Substitutions in a minibinder against a Roseovarius bejariae Hpt domain-containing protein

The starting design was a 92-residue minibinder that laid its third and fourth helices across a helical face of its target, an Hpt domain-containing protein from Roseovarius bejariae. All structures and binding effects described here were computed, and none was measured.

Target: MIDWNRVKDLRDEIGADSLQEVVGMFLEEADAEVAGLRDDPRQDALESRLHALKGSALNLGFAQFSEKCQAGETAAAAGAAEQVDIADILASYDTSKAVFLEGLGSVSPA

Starting design: PMSVEEVINEMKESAKQRKGMNLDVVDAIADVFRELDEEGDFTPEAFFEKLRKIYREYRGSDPEDVFNSIILGSSYFKKYAEMLEEEEEERQ

The two are predicted to dock like this:
């Protein structure tokens, strides 16, 4: 679900305190994108929105969520945007974020 | 002591040696370093506020390259900020 090797590599590069700031910045942007998708799931730009979320998700190590975003992006590109299971994608984000934040405490112990 | 321009040059040289960097983002981060130096406000809050604007500007680009560039800039920000703090302590 989460690529913890990616997270550990980031911590080693920038330090635990800077990791907290970077995670906060990227989660803030991802939360905003997810909130927009939750509010308006049938926008014409669904393909590009899922593409952006996929990239952001990989950067934070959200491997499962990124795969679901890729599947949705592919379907939207084929003209099947109405068939994308946005609720499943949003649930995967919520679960991935919860697992990530819980495990982040273990990667960056006080 | 290392100047802000010396730190910028090290960051840019490091970015050229790495894969998956957006050099335009690195240049924008260099401008942030100059702004923080002029303002005398090398805090994470000030730095990441300016970085957020850069991220928004470049998010239509390859997100992996943009992210990697932000991480590199964050590591050099920490290095320079710590150096400035050590120099201030030595002077007092």
């Amino acid at each position: 679900m989460i690529d913890w090797n990616r997270v550990k590599d980031l911590r080693d590069e920038i330090g635990a305190d800077s990791l907290q700031e970077v995670v906060g910045m990227f989660l803030e942007e991802a939360d905003a994108e997810v909130a927009g998708l939750r509010d308006d799931p049938r926008q014409d730009a669904l393909e590009s929105r899922l593409h952006a979320l996929k990239g952001s998700a990989l950067n934070l190590g959200f491997a499962q969520f990124s795969e679901k975003c890729q599947a949705g992006e592919t379907a939207a590109a084929a003209g099947a945007a109405e068939q994308v299971d946005i609720a499943d994608i949003l649930a995967s984000y919520d679960t991935s974020k919860a697992v990530f934040l819980e495990g982040l405490g273990s990667v960056s112990p006080a | 002591p290392m100047s802000v321009e010396e730190v910028i040059n090290e960051m840019k040289e490091s970015a050229k040696q790495r894969k998956g960097m957006n050099l335009d983002v690195v240049d924008a981060i260099a401008d942030v370093f100059r702004e923080l130096d002029e303002e005398g406000d090398f805090t994470p809050e000030a730095f990441f506020e300016k970085l957020r604007k850069i991220y928004r500007e470049y998010r239509g680009s390859d997100p992996e390259d943009v992210f990697n560039s932000i991480i590199l800039g964050s590591s050099y920000f920490k290095k320079y900020a710590e150096m400035l703090e050590e120099e201030e302590e030595e002077r007092q």

From the binder's helix 3, Phe48, Leu51 and Tyr55 rested against target Glu21, Met25, Phe26 and Glu29. From helix 4, Phe67, Ile70 and Ile71 covered a largely nonpolar patch that included target Leu10, Ile14, Val22 and Phe26. Around them, binder Arg18, Arg52, Arg56 and Arg59 formed salt bridges with target glutamates. Each new design was made from, and compared with, the best one so far, called the parent.

1. The substitution p.Glu82Asn was predicted to be neutral. Neither the acid nor the amide at this helix 4 position kept steady contact with the target, which probably explained why losing the charge mattered little. Binder Lys78 picked up a contact with target Ile14, but the starting design remained the parent.

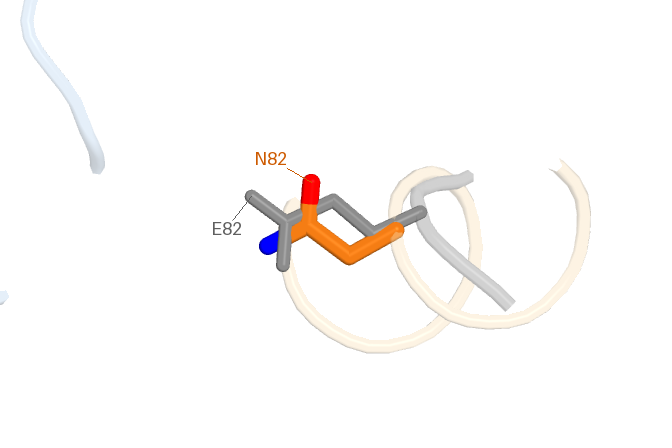
The p.Glu82Asn site, with the old binder laid onto the new pose, the old side chain gray and the new one orange; target residues, blue in close-ups, were too distant to draw here. In every panel, a dashed line is a polar contact in that particular model; the text counts only contacts that most of the models share.

2. In helix 3, p.Tyr55Met was predicted to boost binding. Tyrosine had lain against target Phe26 and Glu29 and hydrogen-bonded to target Ser56. Methionine gave up that bond, kept the other contacts and also reached target Met25. A flexible, nonpolar chain seemed to suit this surface better than a rigid ring with a hydroxyl, and the design became the parent.

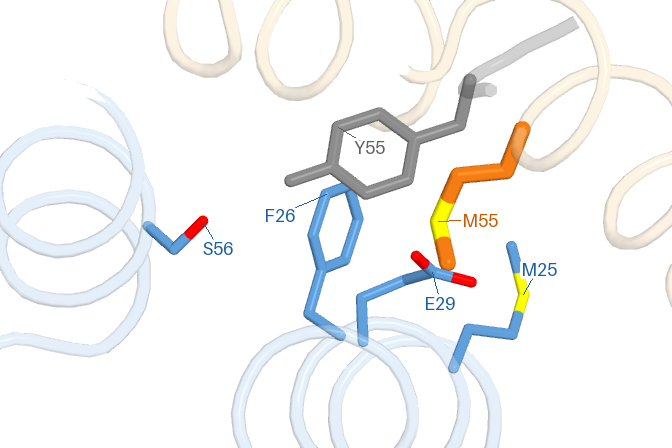
Binder p.Tyr55Met with target Met25, Phe26, Glu29 and Ser56.

3. For p.Ser75Lys, in helix 4, the predicted effect was neutral. Serine had sat against target Glu13, whereas lysine only grazed that residue and target Ile14. Placing a positive charge near the acid produced no salt bridge, and the serine was kept.

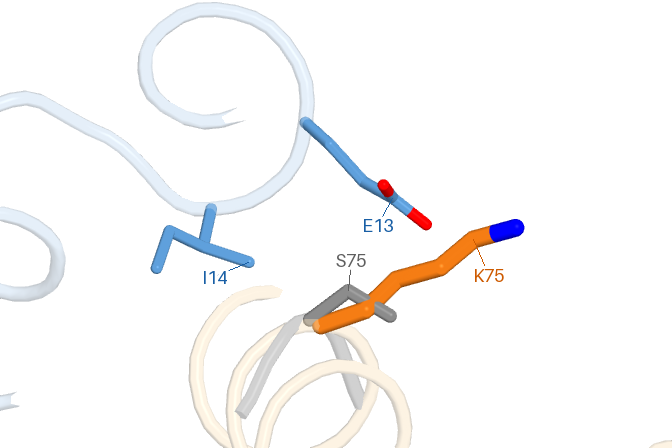
Binder p.Ser75Lys beside target Glu13 and Ile14.

4. Removing a helix 4 side chain with p.Phe67Gly was predicted to be beneficial. The ring had contacted target Leu10, Phe26 and Asn59, while glycine scarcely reached the last two. Other contacts shifted: binder Phe48 and Ile70 gained target Val22, binder Ile71 traded target Glu13 and Ile14 for Phe26, and binder Pro63 left target Gly55. Glycine usually costs helix stability, so a plausible reading was that removing the ring let neighbouring side chains settle onto the nonpolar patch. This design was carried forward.

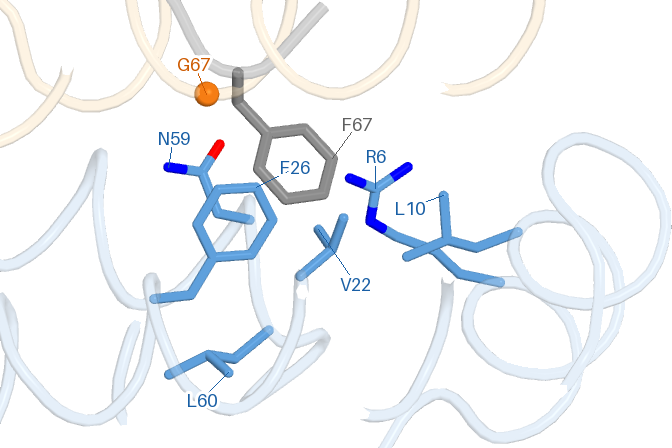
Binder p.Phe67Gly among target Arg6, Leu10, Val22, Phe26, Asn59 and Leu60.

5. The pair p.Met55Arg/p.Lys78Phe was predicted to diminish binding sharply. In helix 3, Arg55 still met target Phe26 and Glu29 but lost Met25, and it formed no salt bridge. In helix 4, Phe78 lay against target Ser18 and Glu21, where lysine had covered Ile14 and Gly15. A charge beside nonpolar residues, the displaced contact at position 78, or both could have been responsible. The parent stood.

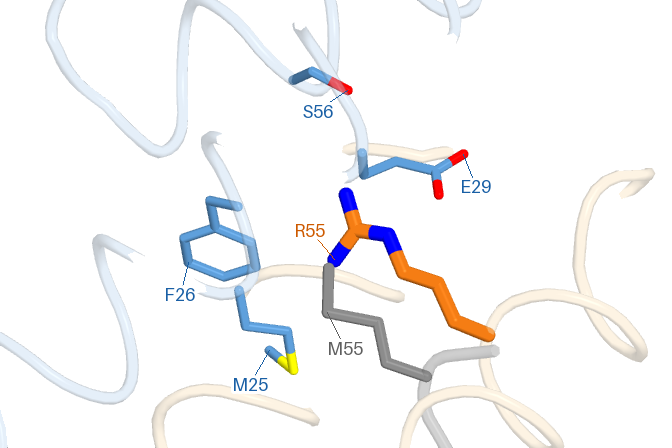
Binder p.Met55Arg with target Met25, Phe26, Glu29 and Ser56.

6. Together, p.Arg56Glu/p.Pro63Lys were predicted to be neutral. The charge reversal in helix 3 removed a salt bridge to target Glu28. In helix 4, Lys63 kept proline's contact with target Ala52 and its backbone hydrogen bond to Asn59, reached Gly55, and paired with Glu29 and Glu33. Binder Arg59 meanwhile lost its own bridge to target Glu29. Gains and losses may have cancelled, and neither substitution was kept.

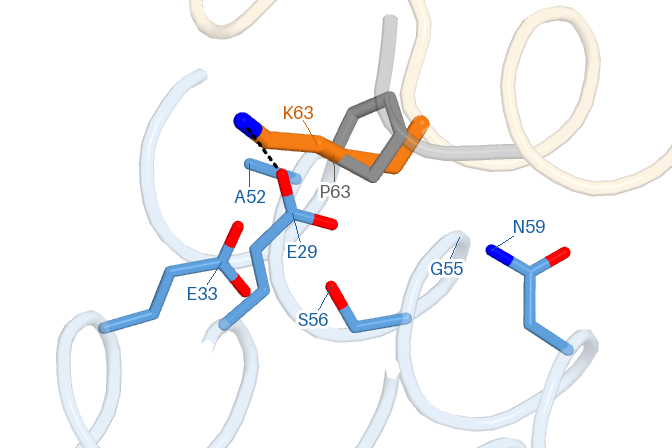
Binder p.Pro63Lys with target Glu29, Glu33, Ala52, Gly55, Ser56 and Asn59.

7. The design carrying p.Lys78Tyr was predicted to be deleterious. Lysine had stretched from helix 4 along target Ile14 and the loop residue Gly15, but tyrosine only brushed Ile14. The slender lysine chain apparently followed this edge better than a ring could, and it stayed. This suggested, without proving, that Phe78 had contributed to the loss in design 5.

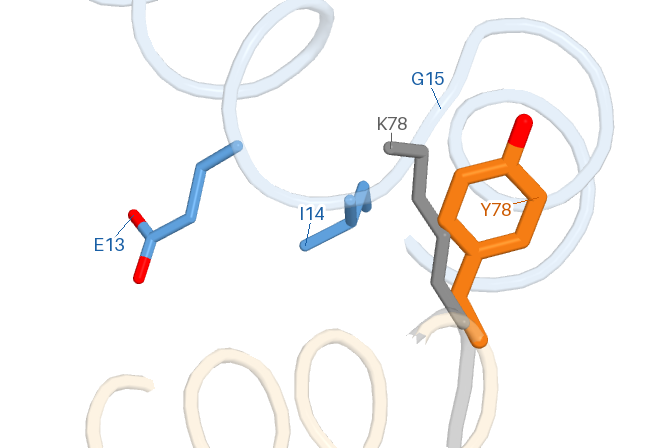
Binder p.Lys78Tyr near target Glu13, Ile14 and Gly15.

8. Trimming a loop residue with p.Arg18Ala had a neutral predicted effect. Although the arginine had bridged to target Glu13 in the starting design, it hardly reached that residue in the parent, so alanine, which made no steady contact, probably gave up little. A new hydrogen bond from binder Asp62 to target His51 brought no evident advantage, and the parent was retained.

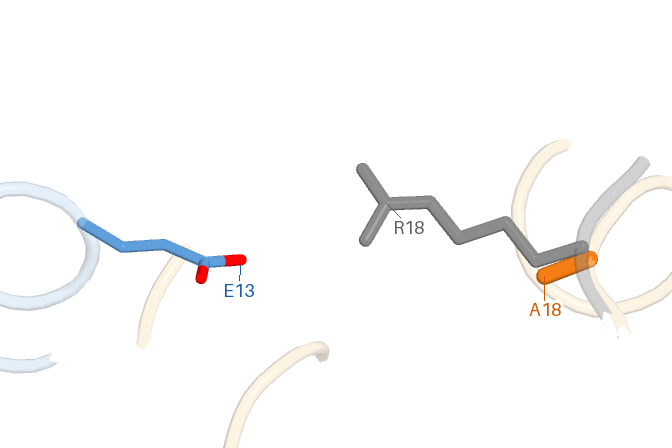
Binder p.Arg18Ala and target Glu13.

9. The combination p.Pro44Leu/p.Ser74Ala was predicted to boost binding. Proline had made no lasting contact from helix 3, whereas leucine reached target Asp17 and Ser18. In helix 4, alanine met target Ile14 as serine had, but without a hydroxyl beside that nonpolar side chain. Binder Phe48 gained target Met25, and binder Ile70 lost target Val22. Added coverage, a better chemical match and the helix preference of both new residues could all have helped, though their shares could not be separated. Both substitutions entered the parent.

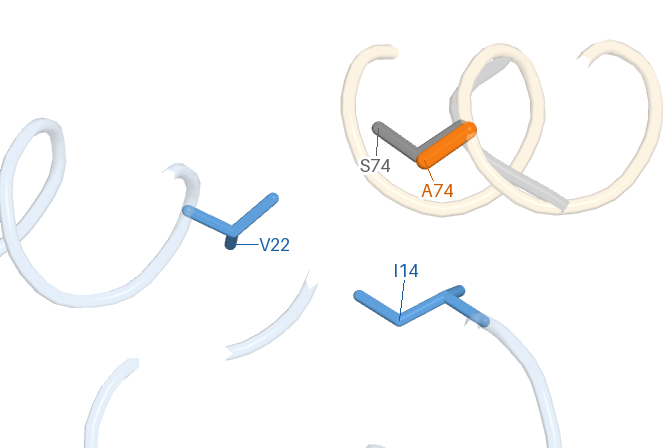
Binder p.Ser74Ala with target Ile14 and Val22.

10. The conservative p.Leu51Met was predicted to be neutral. Both side chains leaned from helix 3 onto target Met25, and methionine found no additional partner. Either nonpolar chain seemed adequate, so leucine remained.

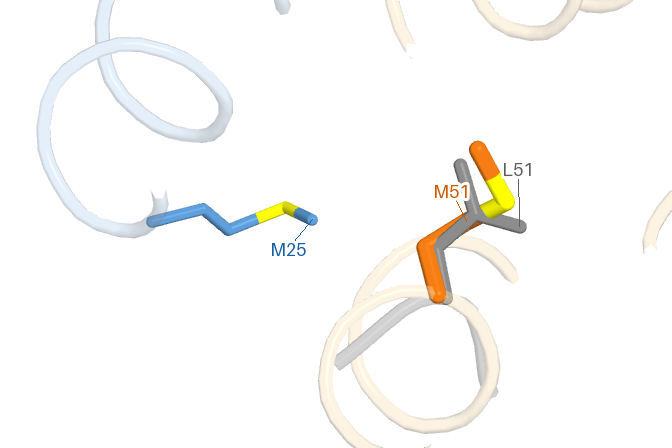
Binder p.Leu51Met beside target Met25.

11. With p.Pro63Arg, predicted binding was essentially unchanged. Arginine preserved the contact with target Ala52 and the backbone hydrogen bond to Asn59, and added a salt bridge to Glu33 and a contact with Gly55. Binder Arg52 gained a bridge to target Glu28, while binder Glu64 lost target Gly55. Surface ion pairs often barely repay the cost of shedding water, which may have applied here. The parent kept its proline.

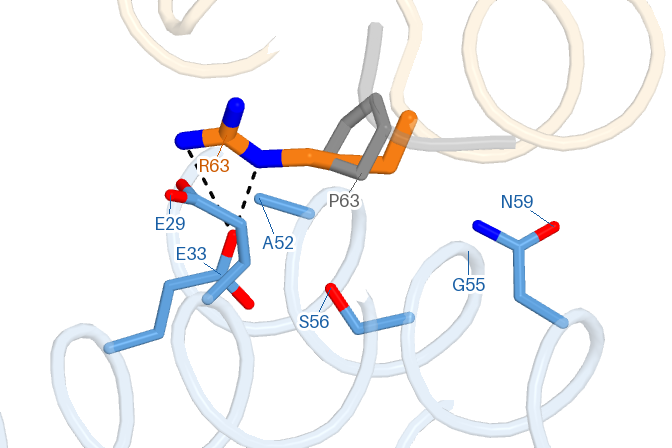
Binder p.Pro63Arg with target Glu29, Glu33, Ala52, Gly55, Ser56 and Asn59.

12. Shortening a helix 4 acid through p.Glu64Asp was predicted to diminish binding. Glutamate had rested on target Gly55 and Leu58, whereas aspartate lost Leu58 and only skimmed Gly55 and Asn59. Since the charge was the same, the likely cause was shorter reach, perhaps with aspartate's weaker helix preference. The substitution was dropped.

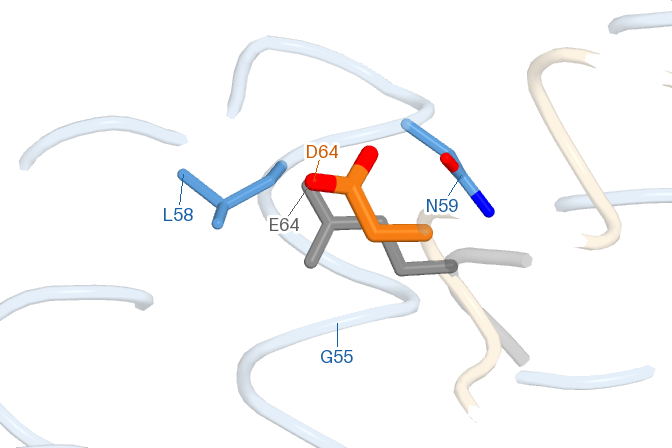
Binder p.Glu64Asp near target Gly55, Leu58 and Asn59.

13. In helix 3, p.Arg52Ile was predicted to be deleterious. Arginine had both lain against target Met25 and formed a salt bridge with target Glu21, and isoleucine kept only the first role. Binder Met55 also lost target Phe26. A new bridge from binder Arg59 to target Glu28 apparently did not make up for these losses, and Arg52 stayed.

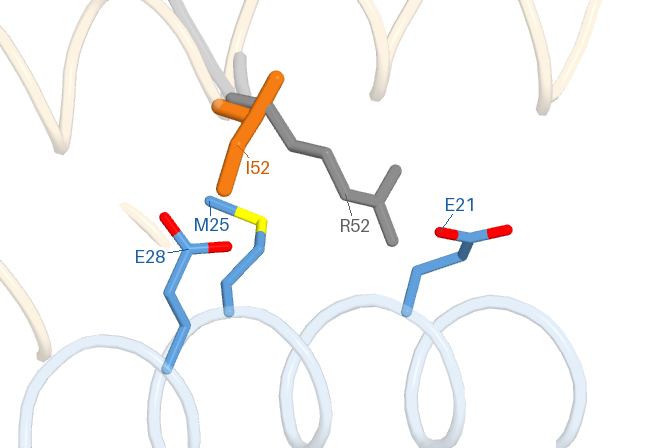
Binder p.Arg52Ile with target Glu21, Met25 and Glu28.

14. Joining two earlier substitutions as p.Leu51Met/p.Pro63Arg gave a neutral prediction, as each had alone. Met51 met target Met25 just as leucine had. Arg63 kept proline's contacts and this time paired with target Glu29, while binder Arg59 lost that same partner. One arginine seemed simply to have replaced another, and the parent was unchanged.

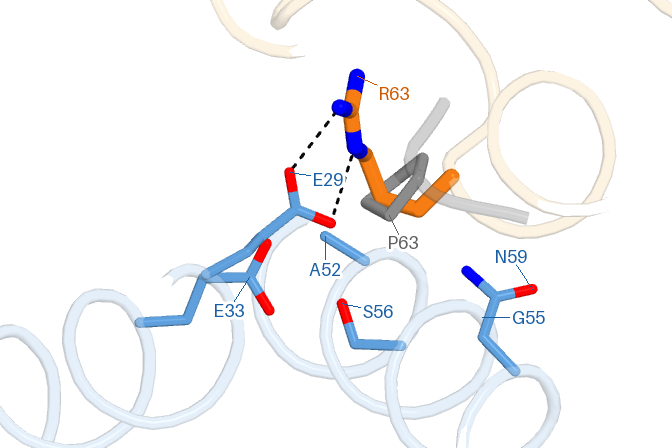
Binder p.Pro63Arg in the paired design, with target Glu29, Glu33, Ala52, Gly55, Ser56 and Asn59.

15. Where the loop entered helix 4, p.Asp62His/p.Pro63Leu was predicted to be strongly deleterious. Aspartate had lightly touched target His51, and histidine held no steady contact. Leu63 kept the backbone hydrogen bond to target Asn59 but lost Ala52, and binder Glu64 came away from target Leu58. This end of the helix may have been seated less well, although those losses did not fully explain so large an effect or single out either substitution. Both were discarded.

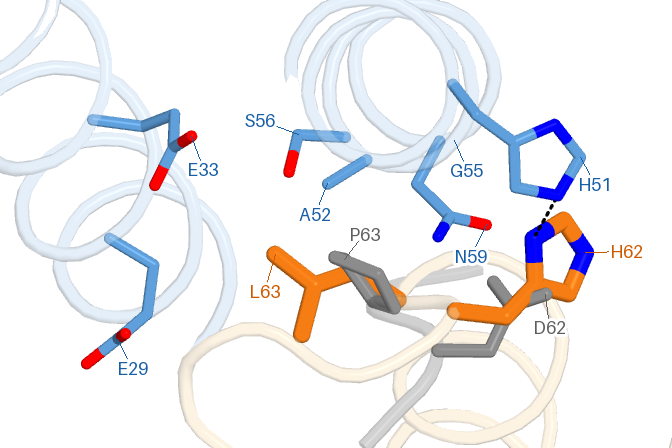
Binder p.Asp62His/p.Pro63Leu with target Glu29, Glu33, His51, Ala52, Gly55, Ser56 and Asn59.

16. Enlarging two side chains with p.Leu44Phe/p.Gly67Val was predicted to diminish binding greatly. Phe44 kept target Asp17 and Ser18 and added Glu21, and Val67 pressed against target Phe26 and Asn59, which glycine had hardly reached. However, binder Pro63 lost its backbone hydrogen bond to target Asn59, and binder Glu64 lost target Leu58. Bulk at position 67 may have propped helix 4 away, in keeping with design 4, but a cost from Phe44 could not be excluded. The parent stood.

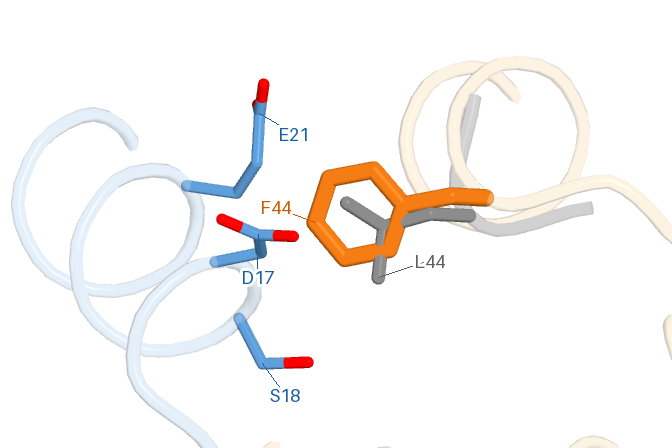
Binder p.Leu44Phe beside target Asp17, Ser18 and Glu21.

17. The loop substitution p.Arg59Lys was predicted to be neutral. Arginine had lain against target Glu29 and formed a salt bridge with it, while lysine held no lasting contact. That bridge therefore seemed to contribute little, though the parent kept its arginine.

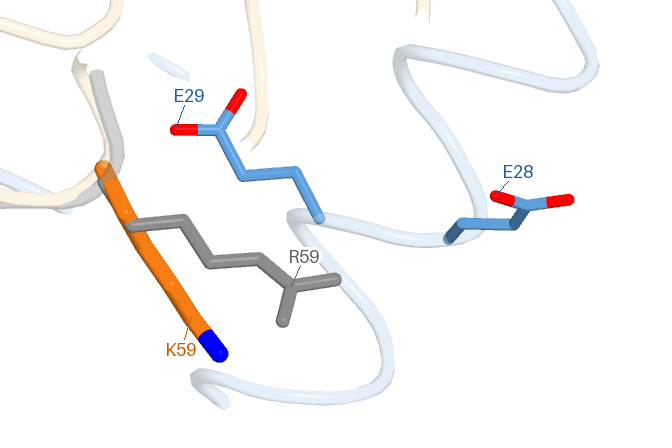
Binder p.Arg59Lys near target Glu28 and Glu29.

18. For p.Arg18Lys, the prediction was likewise neutral. The loop arginine's faint contact with target Glu13 disappeared, as it had with alanine, again suggesting a peripheral position. Lysine was not adopted.

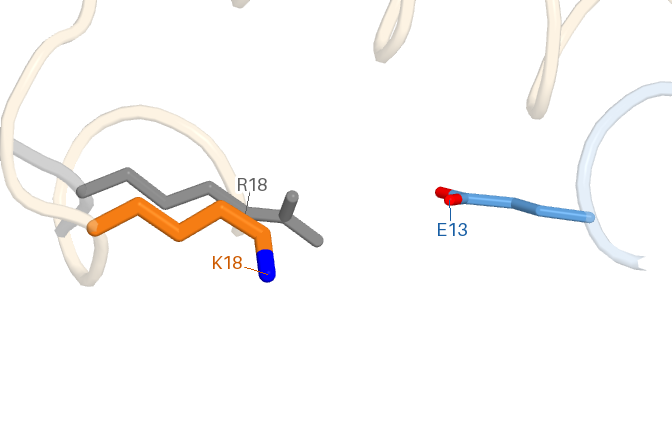
Binder p.Arg18Lys and target Glu13.

The best overall was design 9, which carried p.Pro44Leu/p.Tyr55Met/p.Phe67Gly/p.Ser74Ala. It was predicted to bind far better than the starting design, and its interface was modelled with confidence.

Final design: PMSVEEVINEMKESAKQRKGMNLDVVDAIADVFRELDEEGDFTLEAFFEKLRKIMREYRGSDPEDVGNSIILGASYFKKYAEMLEEEEEERQ

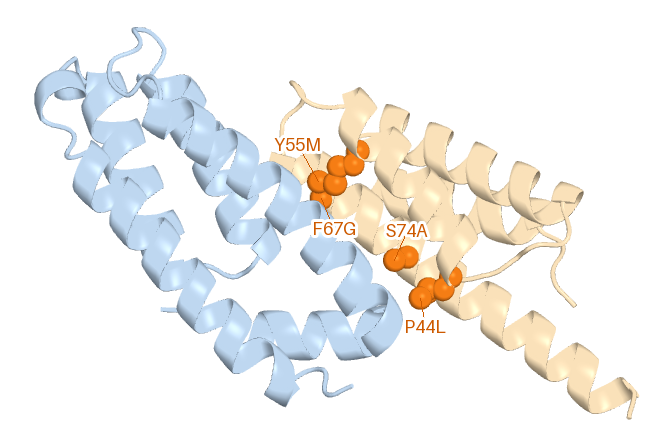
The whole final complex, with the target pale blue, the binder pale orange and the side chains that differed from the start as orange spheres.

The predictions favored a nonpolar centre, with binder Phe48, Leu51, Met55 and Ile70 gathered around target Met25, and binder Met55 and Ile71 on target Phe26. In the binder, methionine outperformed tyrosine at 55, leucine and methionine served equally at 51, and glycine did better than phenylalanine at 67. Binder Leu44 and Ala74 were favored as a pair, the first over target Asp17 and Ser18 and the second against target Ile14.

At the rim, the predictions favored long, charged binder side chains that also lay along the surface: Arg52 on target Glu21 and Met25, Glu64 on target Gly55 and Leu58, and Lys78 on target Ile14 and Gly15. Binder position 63 accepted proline or a long basic residue, each keeping the contact with target Ala52 and the backbone hydrogen bond to Asn59, but extra salt bridges there brought no predicted gain. The single substitutions to avoid were isoleucine at 52, aspartate at 64 and tyrosine at 78. The largest predicted losses came from three binder pairs: Arg55 with Phe78, His62 with Leu63, and Phe44 with Val67.